# A helical minibinder on a Streptococcus XRE-family regulator

The surface this binder covers is mostly helical and hydrophobic, with a few charged side chains among the leucines, isoleucines and aromatics. It belongs to a putative XRE-family transcriptional regulator from Streptococcus. All structures and binding effects here are predicted by computation, not measured in a laboratory.

Target sequence: MKQSLRKYVGKRIRLLRLKKGFTQEQIEERADLGTNYVYKLEHLETNITINTLEKVMNALECDISSFFDITKKMKILKLLN

Starting binder: SKIKKEIKKTKKLIEKYKKKIIKAFNKIKDLVNNEDPGESVDTFVKKVLKYDKKFNKALKKWKKYKKILKKLEALQ

Predicted complex (target, then binder):
């Protein structure tokens, strides 16, 4: 269960990073993170705080709503009528 | 009138699951808007994914009963 949650987080970071066209190194520089830190988040199921996730999201120029697909769910809600 | 009773029952189920979808979405929105920066991502994501699962389950049920309603209305 915990492994699937960390795998989910890493997969979301990778997808959002690739969508924005950033390398792992670019995000590490922008978020003031150590070398290989983003690789660890994406592949090695590292547990982090919300504060660290927010640094990564800021570096990606994404809000937390994008991380959890809030926009897609809003579109679904409009179709329920 | 047996078909009309099933239509009425099916419409009630569609509304029930519509309400469950909205409730689950509002829980996700509240969690995302009120996060604790010191909380671990594991704990936070577990809470969000709990309601994401509820959202998707209710959506699946809503879609099921929408399809049933369409078939029942075609029999009238």

The binder has 76 residues, with two helices joined by a loop. Initially, the loop and the start of helix 2 form backbone hydrogen bonds to target I48, I50 and N51, while both helices lie along the target's C-terminal stretch, from F68 to N81. Each round applies swaps to the incumbent, the best design so far, and is compared with it. Swapped residues always belong to the binder.

## The C-terminal face and the loop

Round 1 pairs F25->M in helix 1 with W62->Y in helix 2, and ranks worse. F25 lies against target I70, K73, M74 and L77, while W62 covers target L80. The variant cannot be docked with confidence. Both replacements offer less hydrophobic surface, which may be the cost, but their effects cannot be separated.

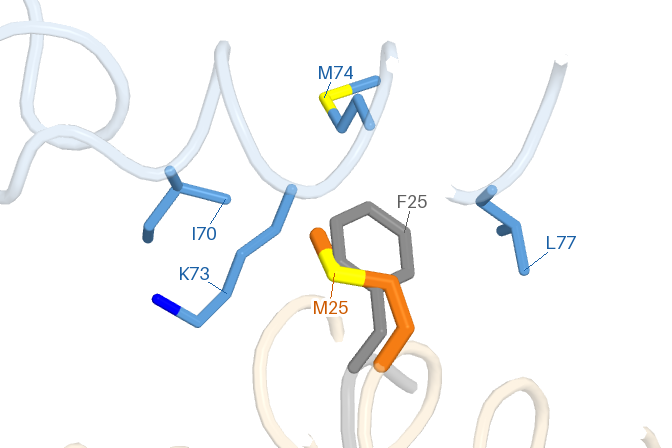
F25->M beside target I70, K73, M74 and L77, with the old side chain gray, the new one orange and target residues blue. Dashes in these pictures mark polar contacts in a single prediction; only those that persist from model to model count as bonds in the text.

Round 2, with F25->D and W62->F, also gives a poorer predicted binder, again without a reliable placement. Aspartate might pair with target K73, but it would bring a charge into an otherwise greasy patch. Phenylalanine, meanwhile, has less ring to offer target L80 than tryptophan does.

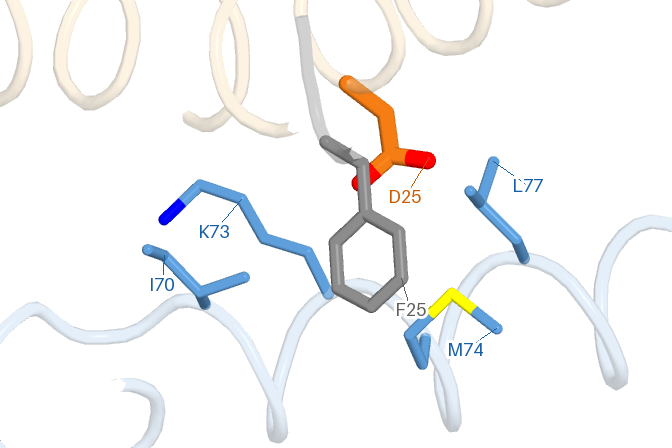
F25->D with target I70, K73, M74 and L77.

In round 3, E39->Y and F55->A rank worse. Loop residue E39 bonds to target I50 through its backbone, which tyrosine could in principle do too. On helix 2, alanine removes the ring that rests on target K73 and I76. That seems the likelier loss, though the resulting complex is too uncertain to tell.

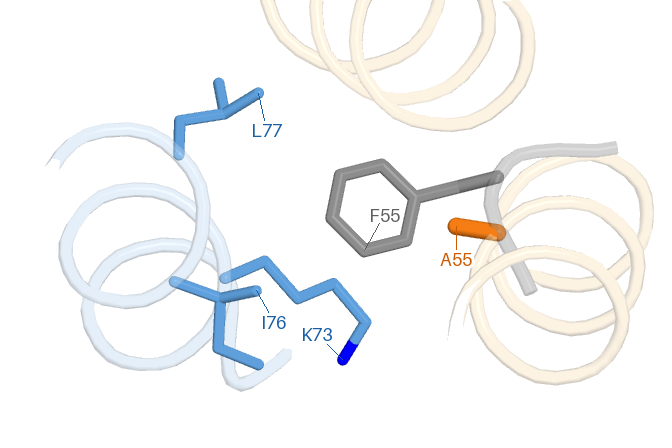
F55->A near target K73, I76 and L77.

Round 4 brings V41->N and L59->I, and the predicted binder is poorer. V41, at the start of helix 2, nestles among target V9, I48, T49, I50 and L53, while L59 meets target I76. No convincing binding mode emerges. A polar amide in the valine's hydrophobic surroundings looks more disruptive than exchanging leucine for its isomer.

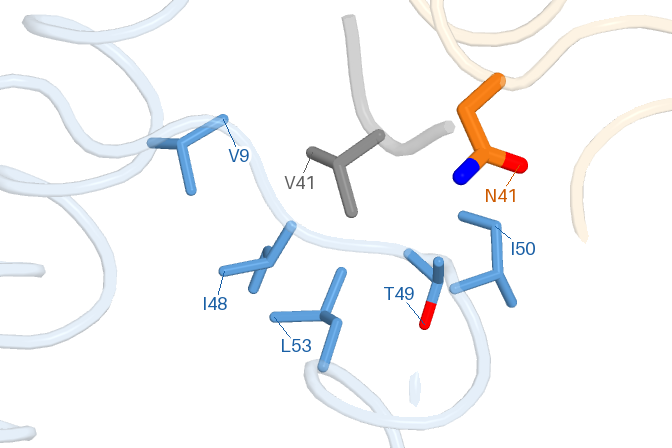
V41->N, laid onto the earlier pose, among target V9, I48, T49, I50 and L53.

I21->W and D42->T rank worse in round 5, leaving the binder's position unresolved. Tryptophan may be too bulky where I21, on helix 1, touches target L80. Threonine cannot reproduce the salt bridge from D42, on helix 2, to target R6. Either could contribute.

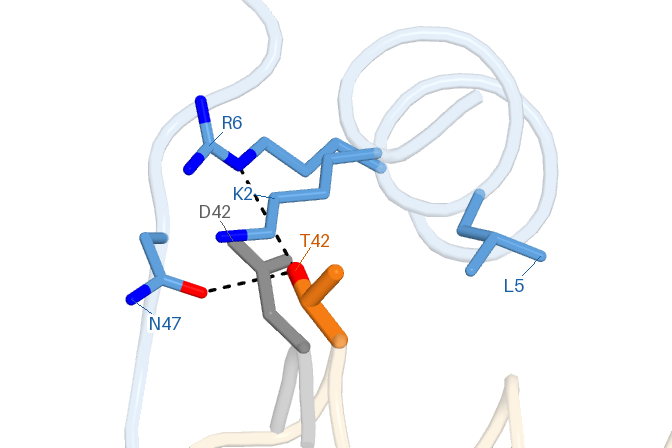
D42->T with target K2, L5, R6 and N47.

## Around target F68, I70 and K73

Round 6 tries V32->I and L49->A, which rank about level with the incumbent. On helix 1, isoleucine settles against target F68 and I70, where valine only grazed the surface. On helix 2, alanine gives up faint contacts with target L5 and Y8. The changes may offset each other, or both may matter little.

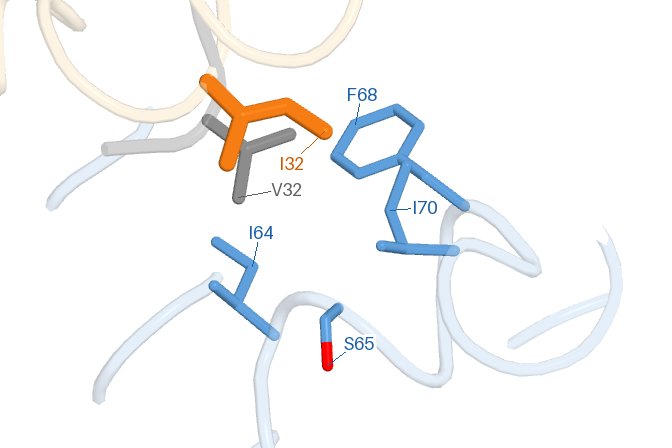
V32->I beside target I64, S65, F68 and I70.

The round 7 swaps, D42->Q and F44->W, make a poorer predicted binder with no trustworthy pose. Glutamine lacks the charge that pairs with target R6. Tryptophan enlarges the helix 2 ring lying against target I50 and F68, and may not fit that space.

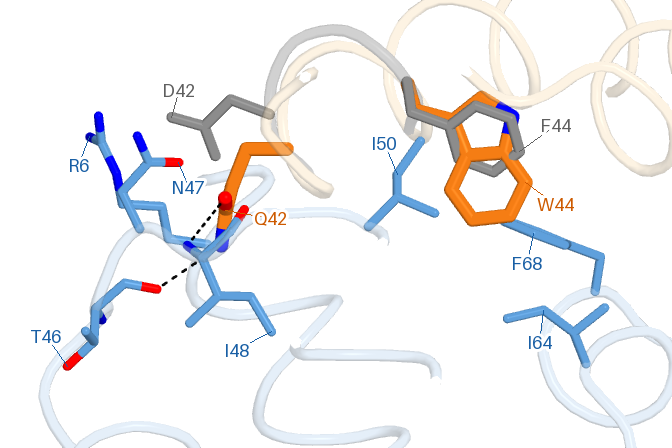
D42->Q and F44->W near target R6, I50, I64 and F68.

Round 8 combines F44->W with E35->M, and the ranking hardly changes. Methionine removes a loop carboxylate that sat on target I50, near the like-charged E54. The binder shifts, however: M35 now meets target Y8, and W44 meets target K11. Tryptophan is thus tolerated in another pose, which does not show that it fits the phenylalanine's site.

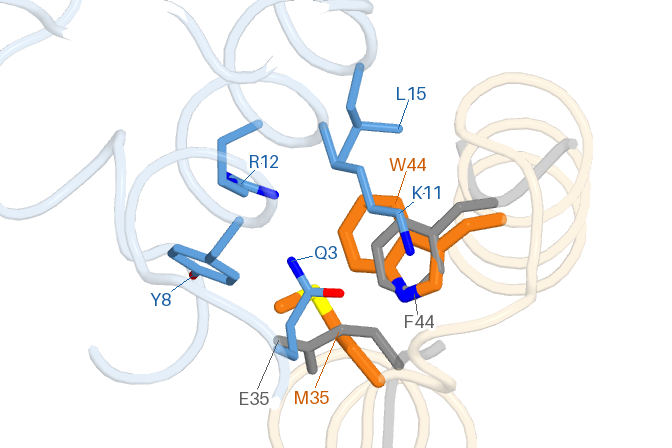
E35->M and F44->W near target Y8 and K11, with the old binder laid onto the new pose.

With I22->A and D52->N, round 9 is roughly a tie. I22 only brushes target L77 and L80, and alanine sits against L77. On helix 2, the salt bridge from D52 to target K73 becomes a hydrogen bond, suggesting that a neutral polar partner can serve here. The starting design remains the incumbent.

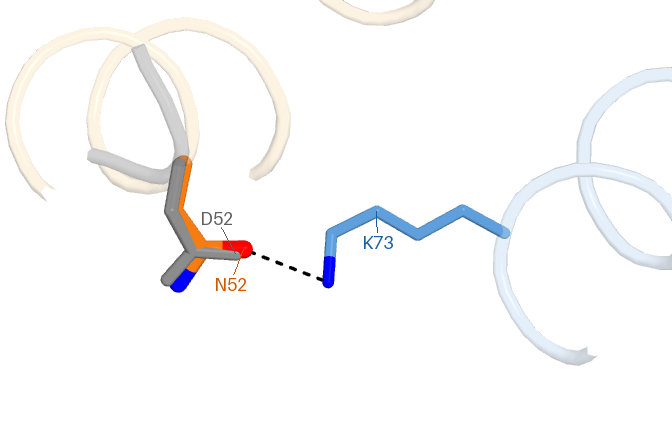
D52->N facing target K73.

Round 10 introduces K29->M and G38->S, and ranks better. K29, on helix 1, has no lasting contact with the target, whereas methionine lays its flexible, nonpolar chain on target I70. In the loop, serine skims target T49 just as glycine did. The added packing is the more visible explanation, though it is not tested alone. Both swaps are carried forward.

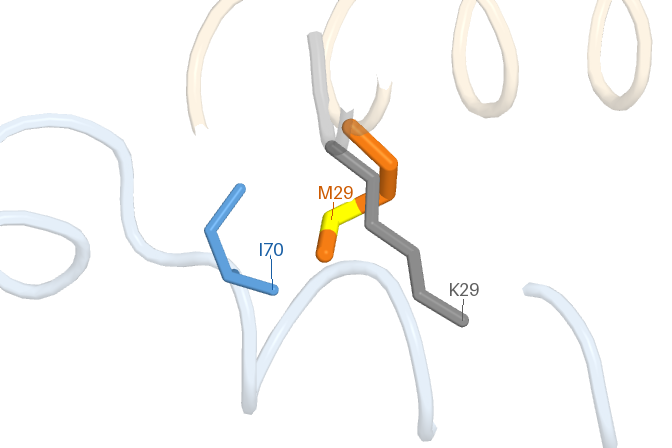
K29->M beside target I70.

## The loop and the start of helix 2

In round 11, S40->L and L49->Y rank about the same as the incumbent. Leucine turns a glancing loop contact into packing against target N47 and T49, while tyrosine trades target Y8 for L5. Binder D42 gains a hydrogen bond with target N47, but binder V41 loses target T49. The rearrangement brings no clear advantage, and neither swap stays.

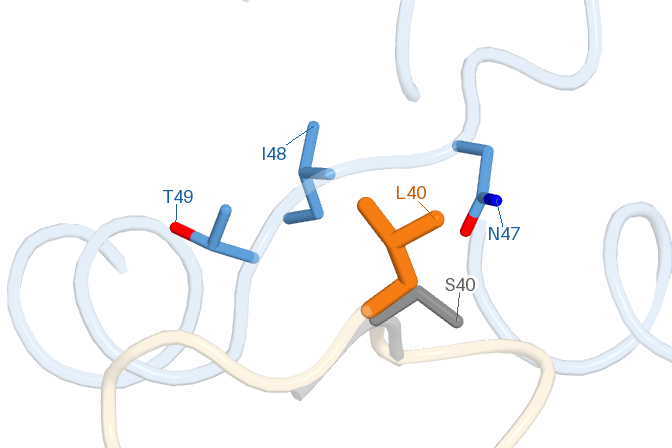
S40->L with target N47, I48 and T49.

Round 12 joins V32->I to F44->L, yielding a better predicted binder. I32 again reaches target F68 and I70. L44 keeps the phenylalanine's partners, target I50 and F68, and binder V45 picks up target F67. The smaller leucine may let the surfaces settle together more easily. V32->I brought no net gain in round 6, but its companion and background differed, so the credit stays shared. This becomes the incumbent.

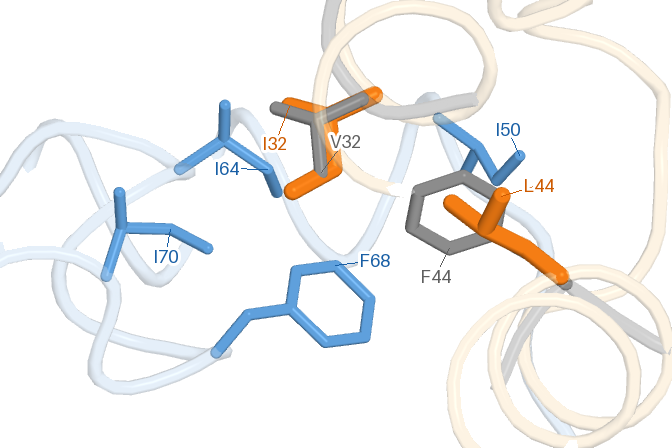
F44->L and V32->I around target I50, I64, F68 and I70.

Round 13 makes three swaps, E39->K, K46->R and L49->Y, and ranks better. K39 preserves the backbone bond to target I50, R46 makes lighter contact with target L5 than lysine did, and Y49 finds no stable partner. These contacts do not explain the gain. Elsewhere, binder P37 meets target N51, binder V45 leaves target F67, and binder E35 is no longer close to target E54, perhaps easing repulsion. All three swaps are kept.

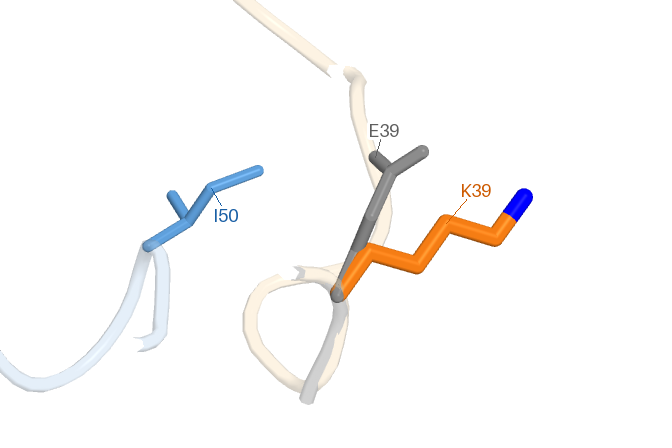
E39->K next to target I50.

## Helix 2 and its neighbours

Round 14's L44->V and V48->L give a poorer predicted binder. The shorter V44 loses hold of target I50 and F68, although L48 adds target I64 to its contact with F68. The pose shifts, giving binder Y49 a hydrogen bond to target S4 but breaking the loop's backbone bond from P37 to target I50. Extra bulk at position 48 apparently fails to compensate.

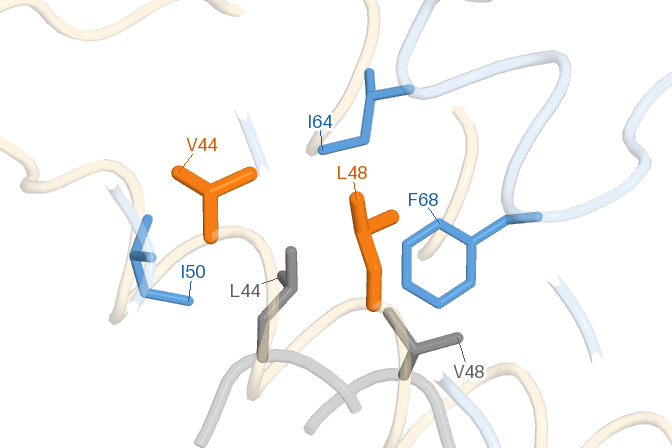
V48->L and L44->V with target I50, I64 and F68.

K18->M with V48->F ranks worse in round 15. On helix 1, methionine retains the contact with target L80 but loses lysine's hydrogen bond to target N81. Phenylalanine touches target F68, as valine already did. The lost bond or crowding could be responsible; both enlargements of position 48 have ranked worse, though neither was tried alone.

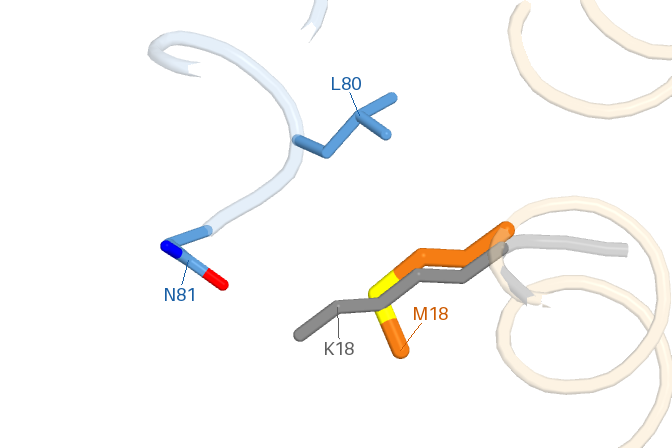
K18->M near target L80 and N81.

Round 16 tests V41->A and D42->S, and the design ranks worse. The binder slides to another pose. A41 ends up against target E54, without valine's hydrophobic cluster or its backbone bond to target I48. S42 lies on target I50, and the salt bridge to R6 is gone. The small replacements probably recover too little packing.

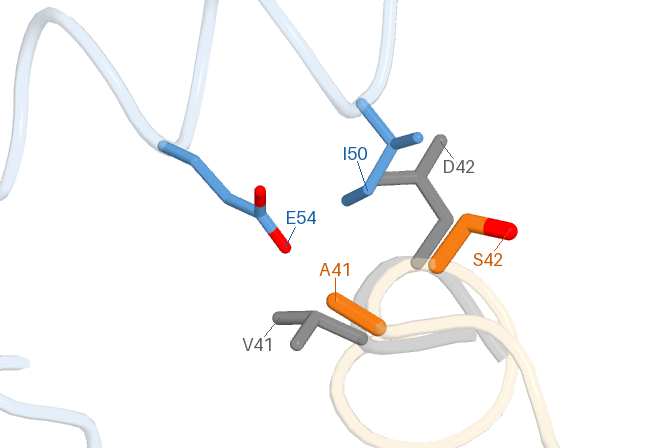
V41->A and D42->S near target I50 and E54, with the old binder laid onto the new pose.

Round 17 pairs S40->I with D42->A and produces a better predicted binder. Again the pose moves, giving up the R6 salt bridge and the backbone bond from binder P37 to target I50. Now I40 covers target I50, and A42 fits against I50 and L53. Binder L44 reaches target I64, and binder V45 gains target L53 and M57.

Hydrophobic packing seems to repay the lost polar contacts. Alanine suits these new neighbours, but threonine, glutamine and serine each came with different companion swaps, so it cannot take sole credit. Both swaps enter the incumbent.

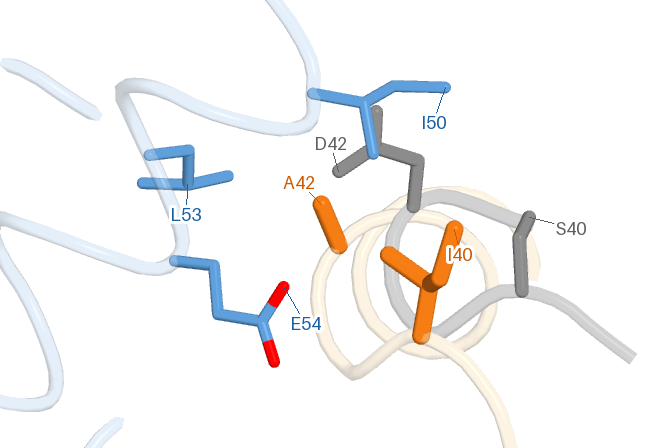
D42->A and S40->I by target I50, L53 and E54, with the old binder laid onto the new pose.

In round 18, Y49->L and F55->W rank worse. In the incumbent's shifted pose, Y49 bonds to the backbone of target S4 and lies against L5, Y8 and F68. Leucine only grazes L5, while W55 keeps phenylalanine's partners, target K73 and I76. The binder drifts back toward its earlier pose, pulling A42 off target I50 and L53. Tyrosine probably helps hold the newer arrangement, although the tryptophan may also contribute to the drop.

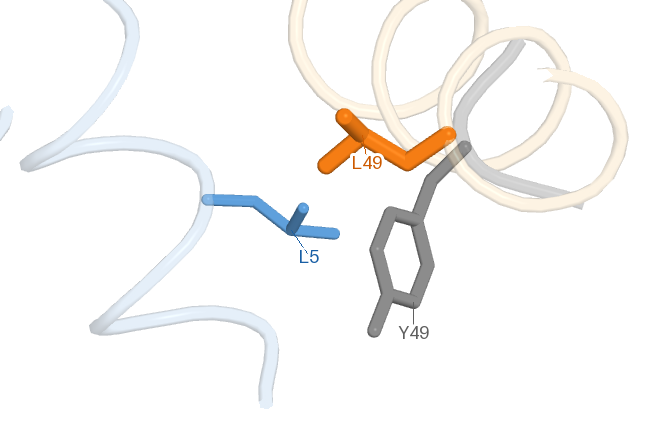
Y49->L near target L5, with the old binder laid onto the new pose.

Round 19, with R46->K and D52->E, ranks about even. Lysine rests on target L5 as arginine does. Glutamate preserves the hydrogen bond to target Y8, the contact with F68 and the salt bridge to K73, adding some packing on Y8. The chemistry is essentially conserved, and the incumbent stays.

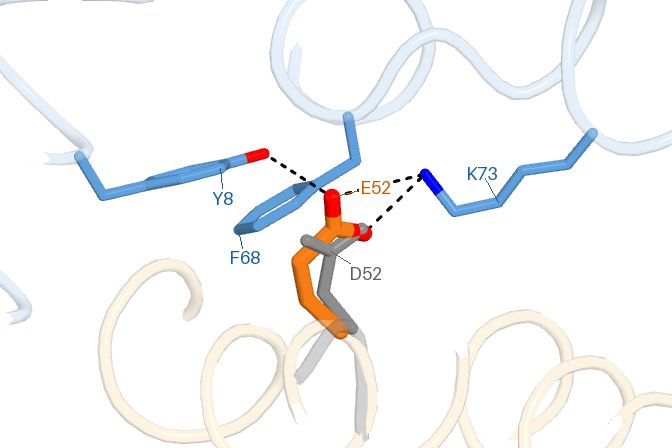
D52->E among target Y8, F68 and K73.

## The whole interface

The best design is that of round 17, which ranks far better than the start and has a confidently predicted interface. It carries K29->M, V32->I, G38->S, E39->K, S40->I, D42->A, F44->L, K46->R and L49->Y.

Final binder: SKIKKEIKKTKKLIEKYKKKIIKAFNKIMDLINNEDPSKIVATLVRKVYKYDKKFNKALKKWKKYKKILKKLEALQ

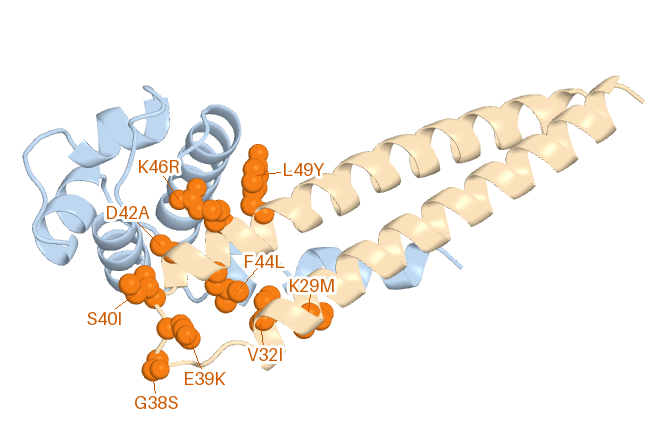
The final complex, with the target pale blue, the binder pale orange and side chains changed from the start as orange spheres.

## What this target wants

The predictions favor continuous hydrophobic cover from modestly sized side chains. Binder I40, V41, A42, L44, V45 and V48 spread across target I50, L53, M57, I64, F67 and F68, with M29 and I32 extending the cover to I70. Along the target's C-terminal stretch, they favor keeping binder aromatics F25, F55 and W62, supported by I21 and L59.

Polar groups belong where they find partners: the hydroxyl of binder Y49 at the backbone of target S4, and an acid of either length at binder position 52 between target Y8 and K73. The initial salt bridge to target R6 appears dispensable when packing replaces it.

The predictions discourage shrinking the binder's aromatic anchors, making V41 small or polar, trimming L44 to valine, enlarging V48, or losing Y49 in the final pose. Since swaps were always tested together, these are inferences about individual positions, and they depend on how the binder sits.